Interviewer: The target is small ribosomal subunit protein bS20 from a SAR202 cluster bacterium: MPSAKSTRVSENRRKRKAPILTQTRNYVKKARILIKDGNFDDAKKAVMAAEKSLDKAAQKGVVHKGNAARRKSRLAKQLNDLVKAG

The starting antibody Fv, numbered sequentially along each chain, is: VH: QVQLVQSGAEVKKPGSSVKVSCKASGDTFSDYEISWVRQAPGQGLEWMGGINPGLGITNYAPKFQDTVTITADKSTNTVYMEMRSLRSEDTAVYYCASEDAYGTDGNMFDPWGQGTLVTVSS VL: QSALTQPASVSGSPGQSITISCTGTSSDVREYASVSWYQQHPGKAPKLMIFDDNKRPSGVSNRFSGSKSGNTASLTISGLQVEDEADYYCSSYALKTNRWVFGGGTKLTVL

The two are predicted to dock like this:
């Protein structure tokens, strides 16, 4: 069913990626929240979990491997910046 | 259907500052990263920096690190780019553009704001 | 200059196909980096044509296609129309420096 509610990304992508994308987005969101909270140990665990989910999504082809690499790199930088601020 | 609407054109003197706004309408603001891209007359596109509005975390190209400040106001869904110590070579059209904050919908700039012409002349 | 190199100009006749290249010139922009393409008409904001190397957003004509091989991405426009005359930019992300980069742009002339 074509939908006016589709995102601007392609229809193929939306149909095939919903469960894996939701899981990965949730892990990335949790990592971002814990970085904002400032607890390094919790943030580090959350970043590691997000990195594993991004790698899994890239391996399954639902996220472009370059997108996964970019997001992992930015999360790692944000985590490292938390240590430098502290 | 997110839209980015930028503030109007500015005429500035060398040495002054400018602050350009980019207001996002529609979707949840925290699900986007907002970048600033400039284009001098007859030149190509140049990425200046960006912000994750949910975290307030910025990232700057080294060229702009000392003169540009990007901020966000989550209550108004607005991102600001302030450039200080303006020079005539800073005359350009300044665009804001957004991307998915999670990288899972694709890495691209979509949508773009309409652009803000900043003219720096004596 | 730019870590992404594009030809300064390309030309073609209506109905023909043309290809615009975008080559990564540093190790920081690797062959696996995601590439996007933008069309810009004079006085207008850039418009997304291709993302993730070869995907089209909704509303972009299937005359536009993208591909990537090694360090080189390509935008192909088939069935050229006069309206395709514009500047075209590729973009990607430099992992070591955590910043976006644009190619220098390609002026497409439709003769």

Designer: Every structure and change in binding here is computed rather than measured.

Interviewer: What comes of the first step, heavy-chain I57->L with light-chain A33->Q?

Designer: Predicted affinity is lower, so the start remains the working design. The isoleucine rests against target Q78, and the alanine grazes target H64 and G66. The variant has no reliable pose to explain the loss.

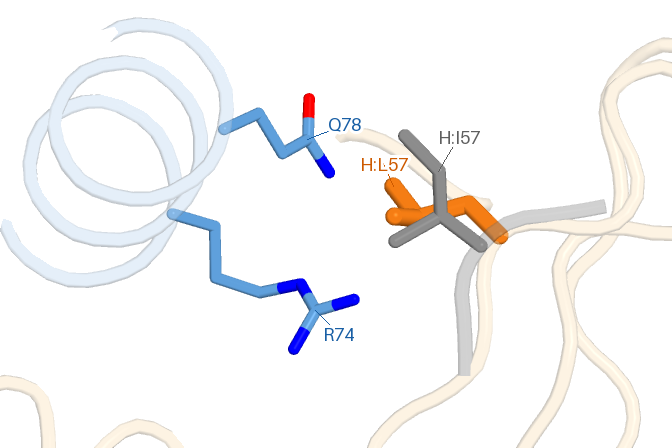
Heavy-chain I57->L overlaid on the earlier pose near target R74 and Q78, with the old side chain gray, the new orange and target residues blue. Dashes in these pictures mark polar contacts in a single prediction; the text goes by what most predictions agree on, which may be fewer bonds.

Interviewer: And heavy-chain G103->S with light-chain W100->P?

Designer: A predicted loss. The glycine skims target V63, N67 and R71, while the tryptophan lies against target R70. The new contacts are uncertain, though removing glycine or adding proline could distort a loop.

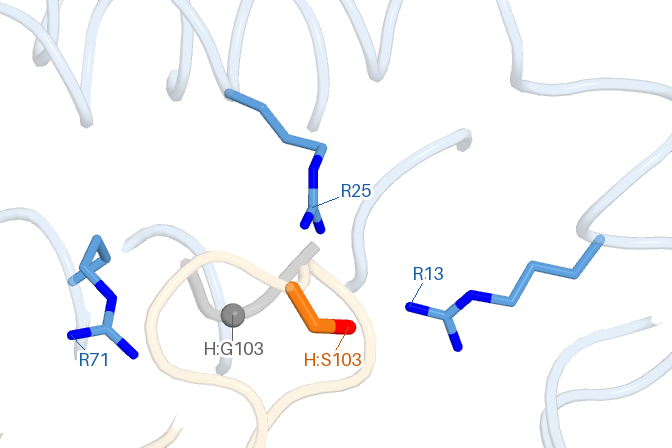
Heavy-chain G103->S overlaid on the earlier pose, with target R13, R25 and R71.

Interviewer: What about heavy-chain E33->Q with light-chain L95->R?

Designer: Predicted affinity is lower. The glutamate forms salt bridges with target R71 and R74, and the leucine sits against target A69 and R70. The variant cannot be placed with confidence, but both mutations make the binder more positive, probably a poor match for these arginines.

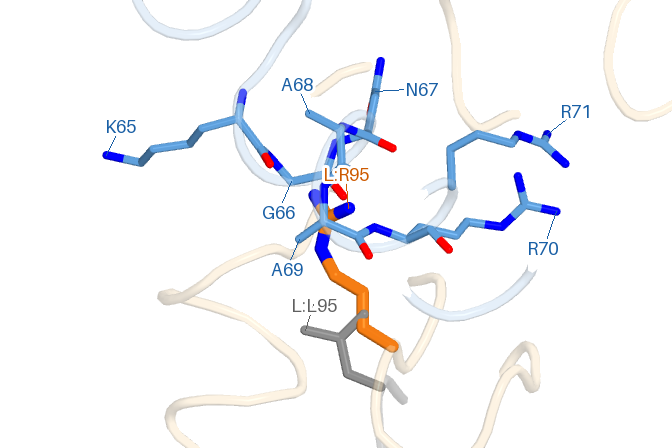
Light-chain L95->R overlaid on the earlier pose, with target K65 through R71.

Interviewer: How do heavy-chain N52->D and N107->Q fare?

Designer: They give a predicted gain and enter the working design. Position 52 trades a hydrogen bond to target R32 for a salt bridge with target R71, and position 107 moves from target R70 to G66 and N67. The pose shifts, adding a hydrogen bond between the backbones of heavy-chain G103 and target H64. An acid plausibly suits this basic surface, but neither mutation is tested alone.

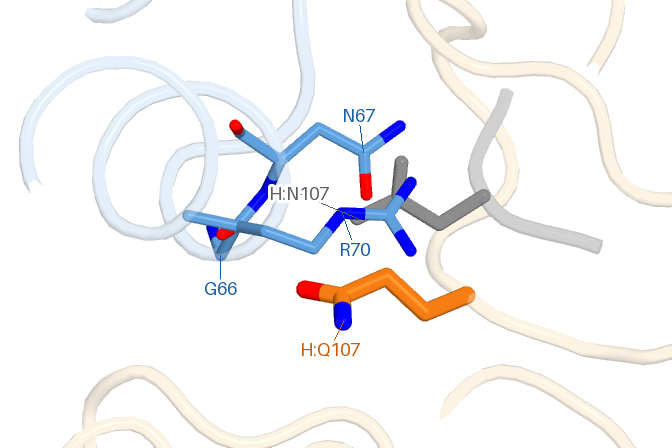
Heavy-chain N107->Q with target G66, N67 and R70.

Interviewer: And heavy-chain D105->T with light-chain S34->L?

Designer: Predicted affinity is higher, and both are carried forward. The aspartate has no stable contact, and the threonine only brushes target N67 and R70. Where the serine grazes target H64, the leucine lies against H64, G66 and N67, perhaps filling spare room. The pose also shifts, pairing heavy-chain D52 with target R32, so the credit cannot be assigned.

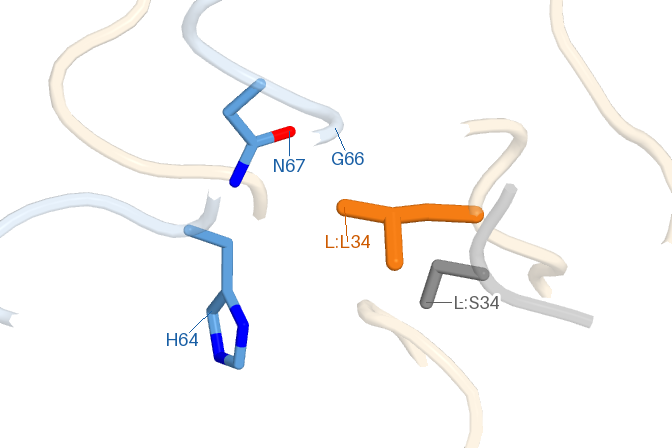
Light-chain S34->L with target H64, G66 and N67.

Interviewer: What happens with heavy-chain T104->M and light-chain Y93->D?

Designer: The pair brings a predicted loss. Methionine touches target L21, T24 and R25, just as threonine does. The tyrosine leans on target R70 and R74 and hydrogen-bonds to R74, whereas aspartate forms salt bridges with both. Light-chain N98 loses its hydrogen bond to target S73, but the contacts offer no clear cause.

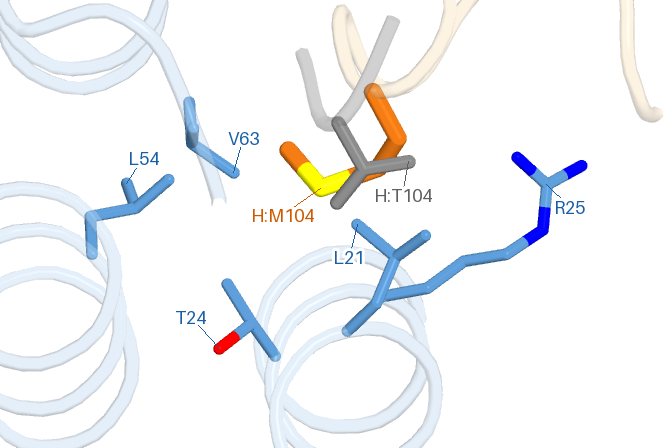
Heavy-chain T104->M with target L21, T24, R25, L54 and V63.

Interviewer: And heavy-chain E99->W with light-chain L95->N?

Designer: Predicted affinity is much lower. Tryptophan gives up a salt bridge with target R74 for packing against N67 and R70. Asparagine keeps the backbone hydrogen bond to target S73 but loses the leucine's contact with A69 and R70. The pose shifts, and heavy-chain D100 parts from target R25. Lost charge pairing and lost packing may both matter.

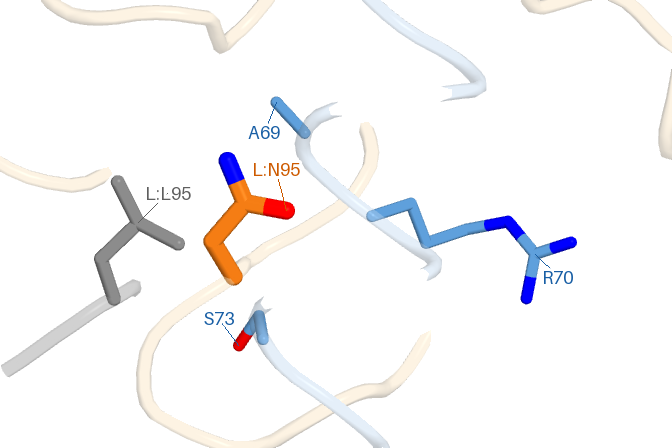
Light-chain L95->N with target A69, R70 and S73.

Interviewer: What do heavy-chain L55->D and G106->N do?

Designer: They lower predicted affinity. The leucine's packing against target R32 and K36 becomes a salt bridge with R32, while position 106 skims target N67 either way. In the shifted pose, heavy-chain I57, D100 and T104 lose target Q78, R25 and L21, respectively. The new charge pair apparently cannot compensate.

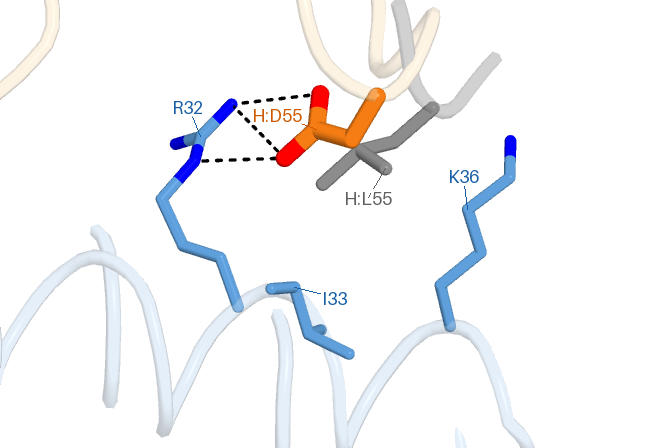
Heavy-chain L55->D with target R32, I33 and K36.

Interviewer: How about heavy-chain D100->T with light-chain Y32->M?

Designer: A large predicted loss. The aspartate has a salt bridge with target R25 and a backbone hydrogen bond to R71, and the tyrosine covers target K65 and A69. No dependable pose emerges, so blaming the missing charge or ring is only an inference.

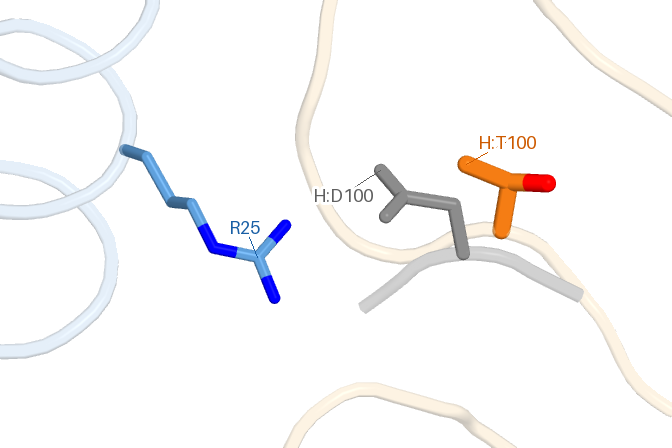
Heavy-chain D100->T overlaid on the earlier pose, with target R25.

Interviewer: And heavy-chain D52->R with light-chain L95->Y?

Designer: Predicted affinity is far lower. The aspartate pairs with target R32, which arginine would probably repel. Tyrosine may also fit poorly where leucine meets target A69 and R70, but the variant's placement is too uncertain to tell.

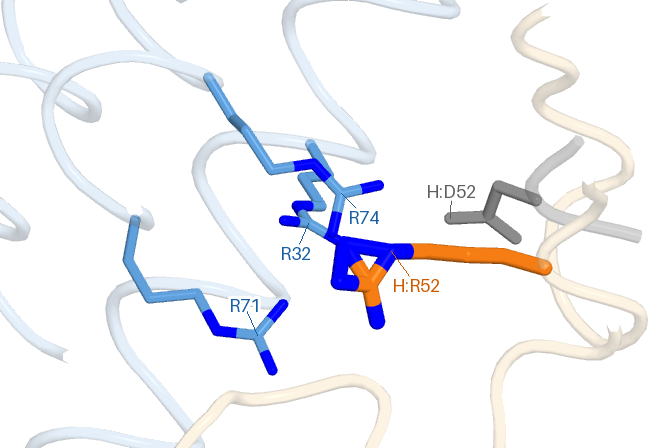
Heavy-chain D52->R with target R32, R71 and R74.

Interviewer: What of heavy-chain D100->S with light-chain L95->F?

Designer: That is a large predicted loss. Serine loses the salt bridge with target R25 and only grazes R71. Phenylalanine lies against target A69, R70 and S73, without the leucine's backbone hydrogen bond to S73. Heavy-chain Y102 and T104 also lose their packing against target V28 and R25, respectively, suggesting that the aspartate helps seat CDR-H3.

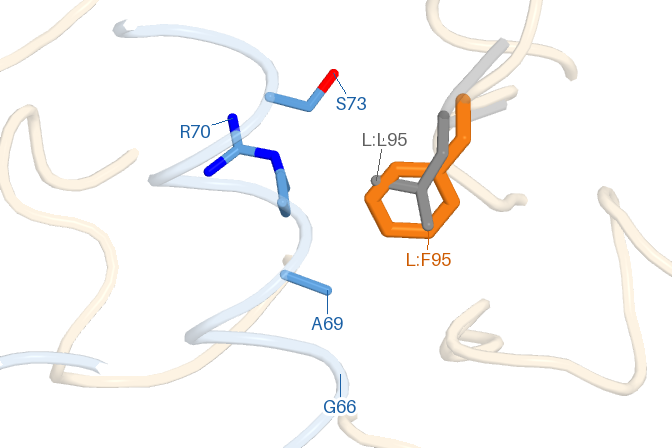
Light-chain L95->F with target G66, A69, R70 and S73.

Interviewer: And heavy-chain A101->P with heavy-chain M108->L?

Designer: Predicted affinity is much lower. Proline touches target R71 but lacks the alanine's backbone hydrogen bond to it. The methionine rests on target R70, whereas leucine merely brushes target R8. The pose shifts, and heavy-chain Y102 and T104 lose some packing, possibly because the loop changes shape.

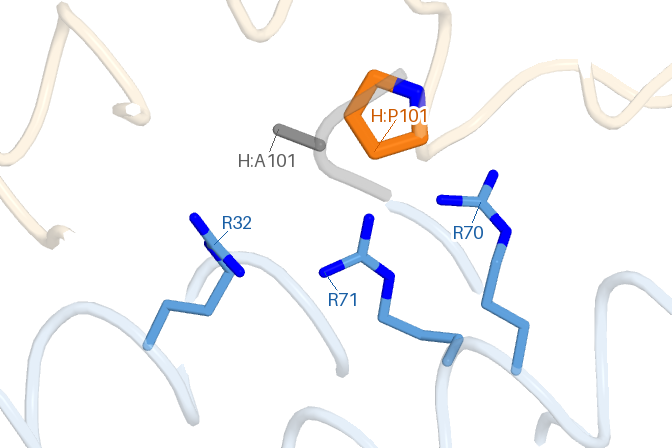
Heavy-chain A101->P with target R32, R70 and R71.

Interviewer: How do heavy-chain I57->A, A101->N and Y102->M do together?

Designer: The result is a predicted loss. Alanine scarcely reaches target Q78, where the isoleucine sits, and position 101 keeps its backbone hydrogen bond to target R71. Methionine retains the tyrosine's contacts with target R25, V28 and K29 but misses R32. Reduced packing is a plausible cause.

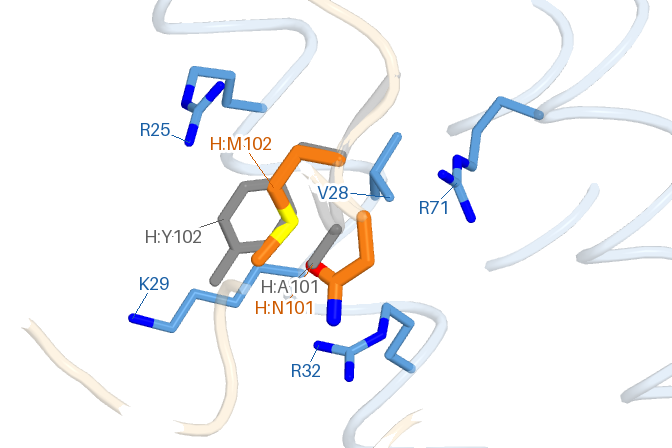
Heavy-chain Y102->M and A101->N with target R25, V28, K29, R32 and R71.

Interviewer: And heavy-chain N59->S with heavy-chain G106->N?

Designer: Predicted affinity is lower. Position 59 loses a faint contact with target K77, and position 106 still skims target N67. These small differences do not explain the result.

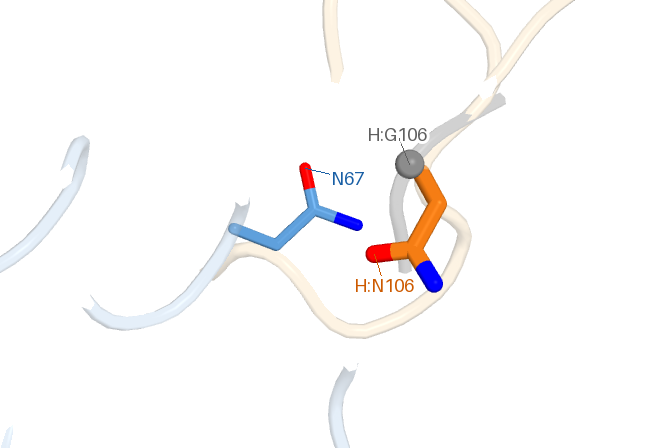
Heavy-chain G106->N with target N67.

Interviewer: What follows from heavy-chain D52->K and light-chain Y32->K?

Designer: A large predicted loss. One lysine replaces the acid paired with target R32, and the other replaces the ring against target K65 and A69. Repulsion between like charges seems likely, though there is no trustworthy pose to show it.

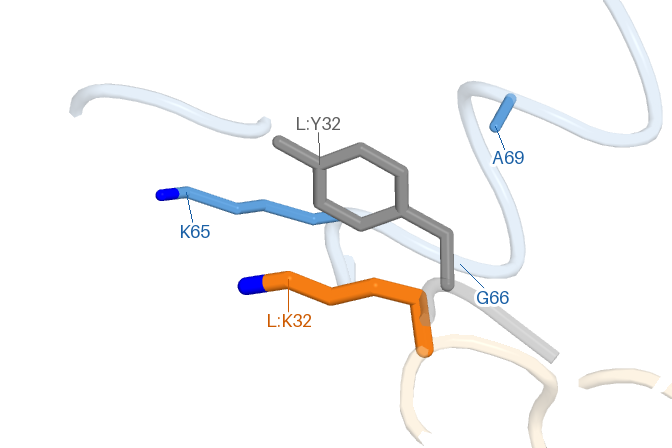
Light-chain Y32->K overlaid on the earlier pose, with target K65, G66 and A69.

Interviewer: And heavy-chain T105->K with light-chain N98->A?

Designer: Predicted affinity is far lower. The threonine brushes target N67 and R70, whereas lysine brings a positive charge close to target R25. Alanine keeps contact with target K77 but loses the asparagine's hydrogen bond and packing with S73. Either change could be costly.

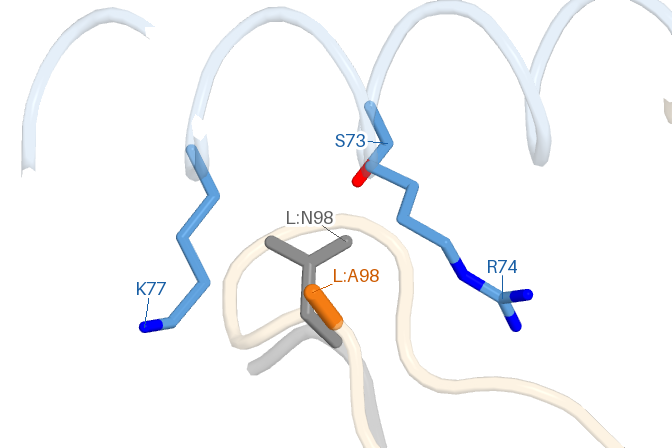
Light-chain N98->A with target S73, R74 and K77.

Interviewer: What about heavy-chain T105->D and Q107->D with light-chain Y93->V?

Designer: A large predicted gain, and all three join the working design. The restored aspartate at 105 now forms a salt bridge with target R25. The glutamine at 107 has no stable contact by this stage, but aspartate hydrogen-bonds to target N67 and pairs with R70. Valine stays against target R70 and gives up R74, while light-chain N98 moves from target S73 and K77 to R70 and R74. Better charge matching is a likely reason, though no mutation is isolated.

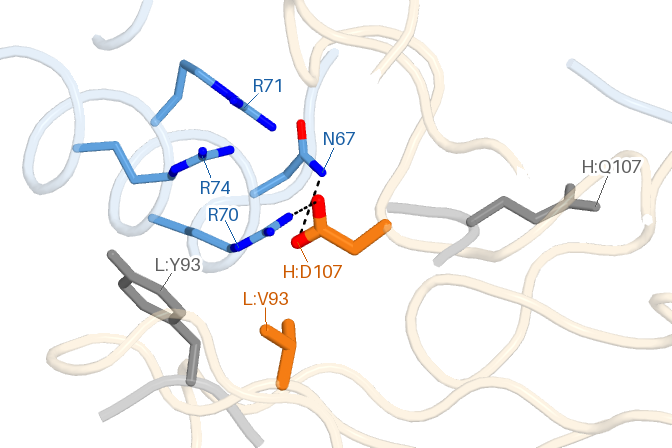
Heavy-chain Q107->D and light-chain Y93->V with target N67, R70, R71 and R74.

Interviewer: Which design is best overall?

Designer: That one, with a confidently modelled interface and much higher predicted affinity than the start. It carries heavy-chain N52->D and N107->D, and light-chain S34->L and Y93->V: VH: QVQLVQSGAEVKKPGSSVKVSCKASGDTFSDYEISWVRQAPGQGLEWMGGIDPGLGITNYAPKFQDTVTITADKSTNTVYMEMRSLRSEDTAVYYCASEDAYGTDGDMFDPWGQGTLVTVSS VL: QSALTQPASVSGSPGQSITISCTGTSSDVREYALVSWYQQHPGKAPKLMIFDDNKRPSGVSNRFSGSKSGNTASLTISGLQVEDEADYYCSSVALKTNRWVFGGGTKLTVL

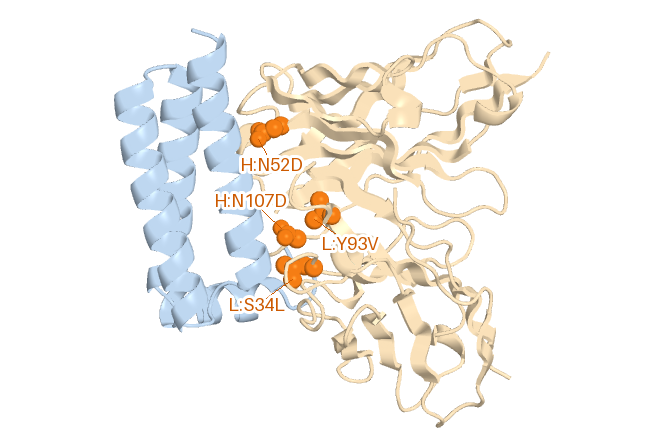
The final complex, with the target pale blue, the binder pale orange and side chains that differ from the start as orange spheres.

Interviewer: So what does this target want from a binder?

Designer: The predictions favor acids placed against its arginines. In the heavy chain, E33 meets target R71 and R74, D52 meets target R32, E99 and D107 meet target R70, and D100 and D105 meet target R25. Context seems to matter, since heavy-chain D105 is removed in one predicted gain, when it has no partner, and restored in another.

They also favor nonpolar and aromatic side chains around those charges, where the long stems of arginine and lysine offer surface to pack against. Heavy-chain Y102 lies along the target helix from R25 to R32, and heavy-chain L55 and I57 cover target Q78. Light-chain Y32, L34, V93 and L95 line the target from H64 to S73. Heavy-chain A101 through G103 supply backbone hydrogen bonds, and light-chain N98 adds a polar contact.

The predictions argue against adding lysine or arginine at the interface, or proline in the contacting loops. Every replacement of light-chain L95 also accompanies a predicted loss, as do acids at heavy-chain 55 and light-chain 93, despite their new salt bridges. Because the mutations come in groups, these patterns are inferences, but they favor adding negative charge where it reaches an arginine without sacrificing packing.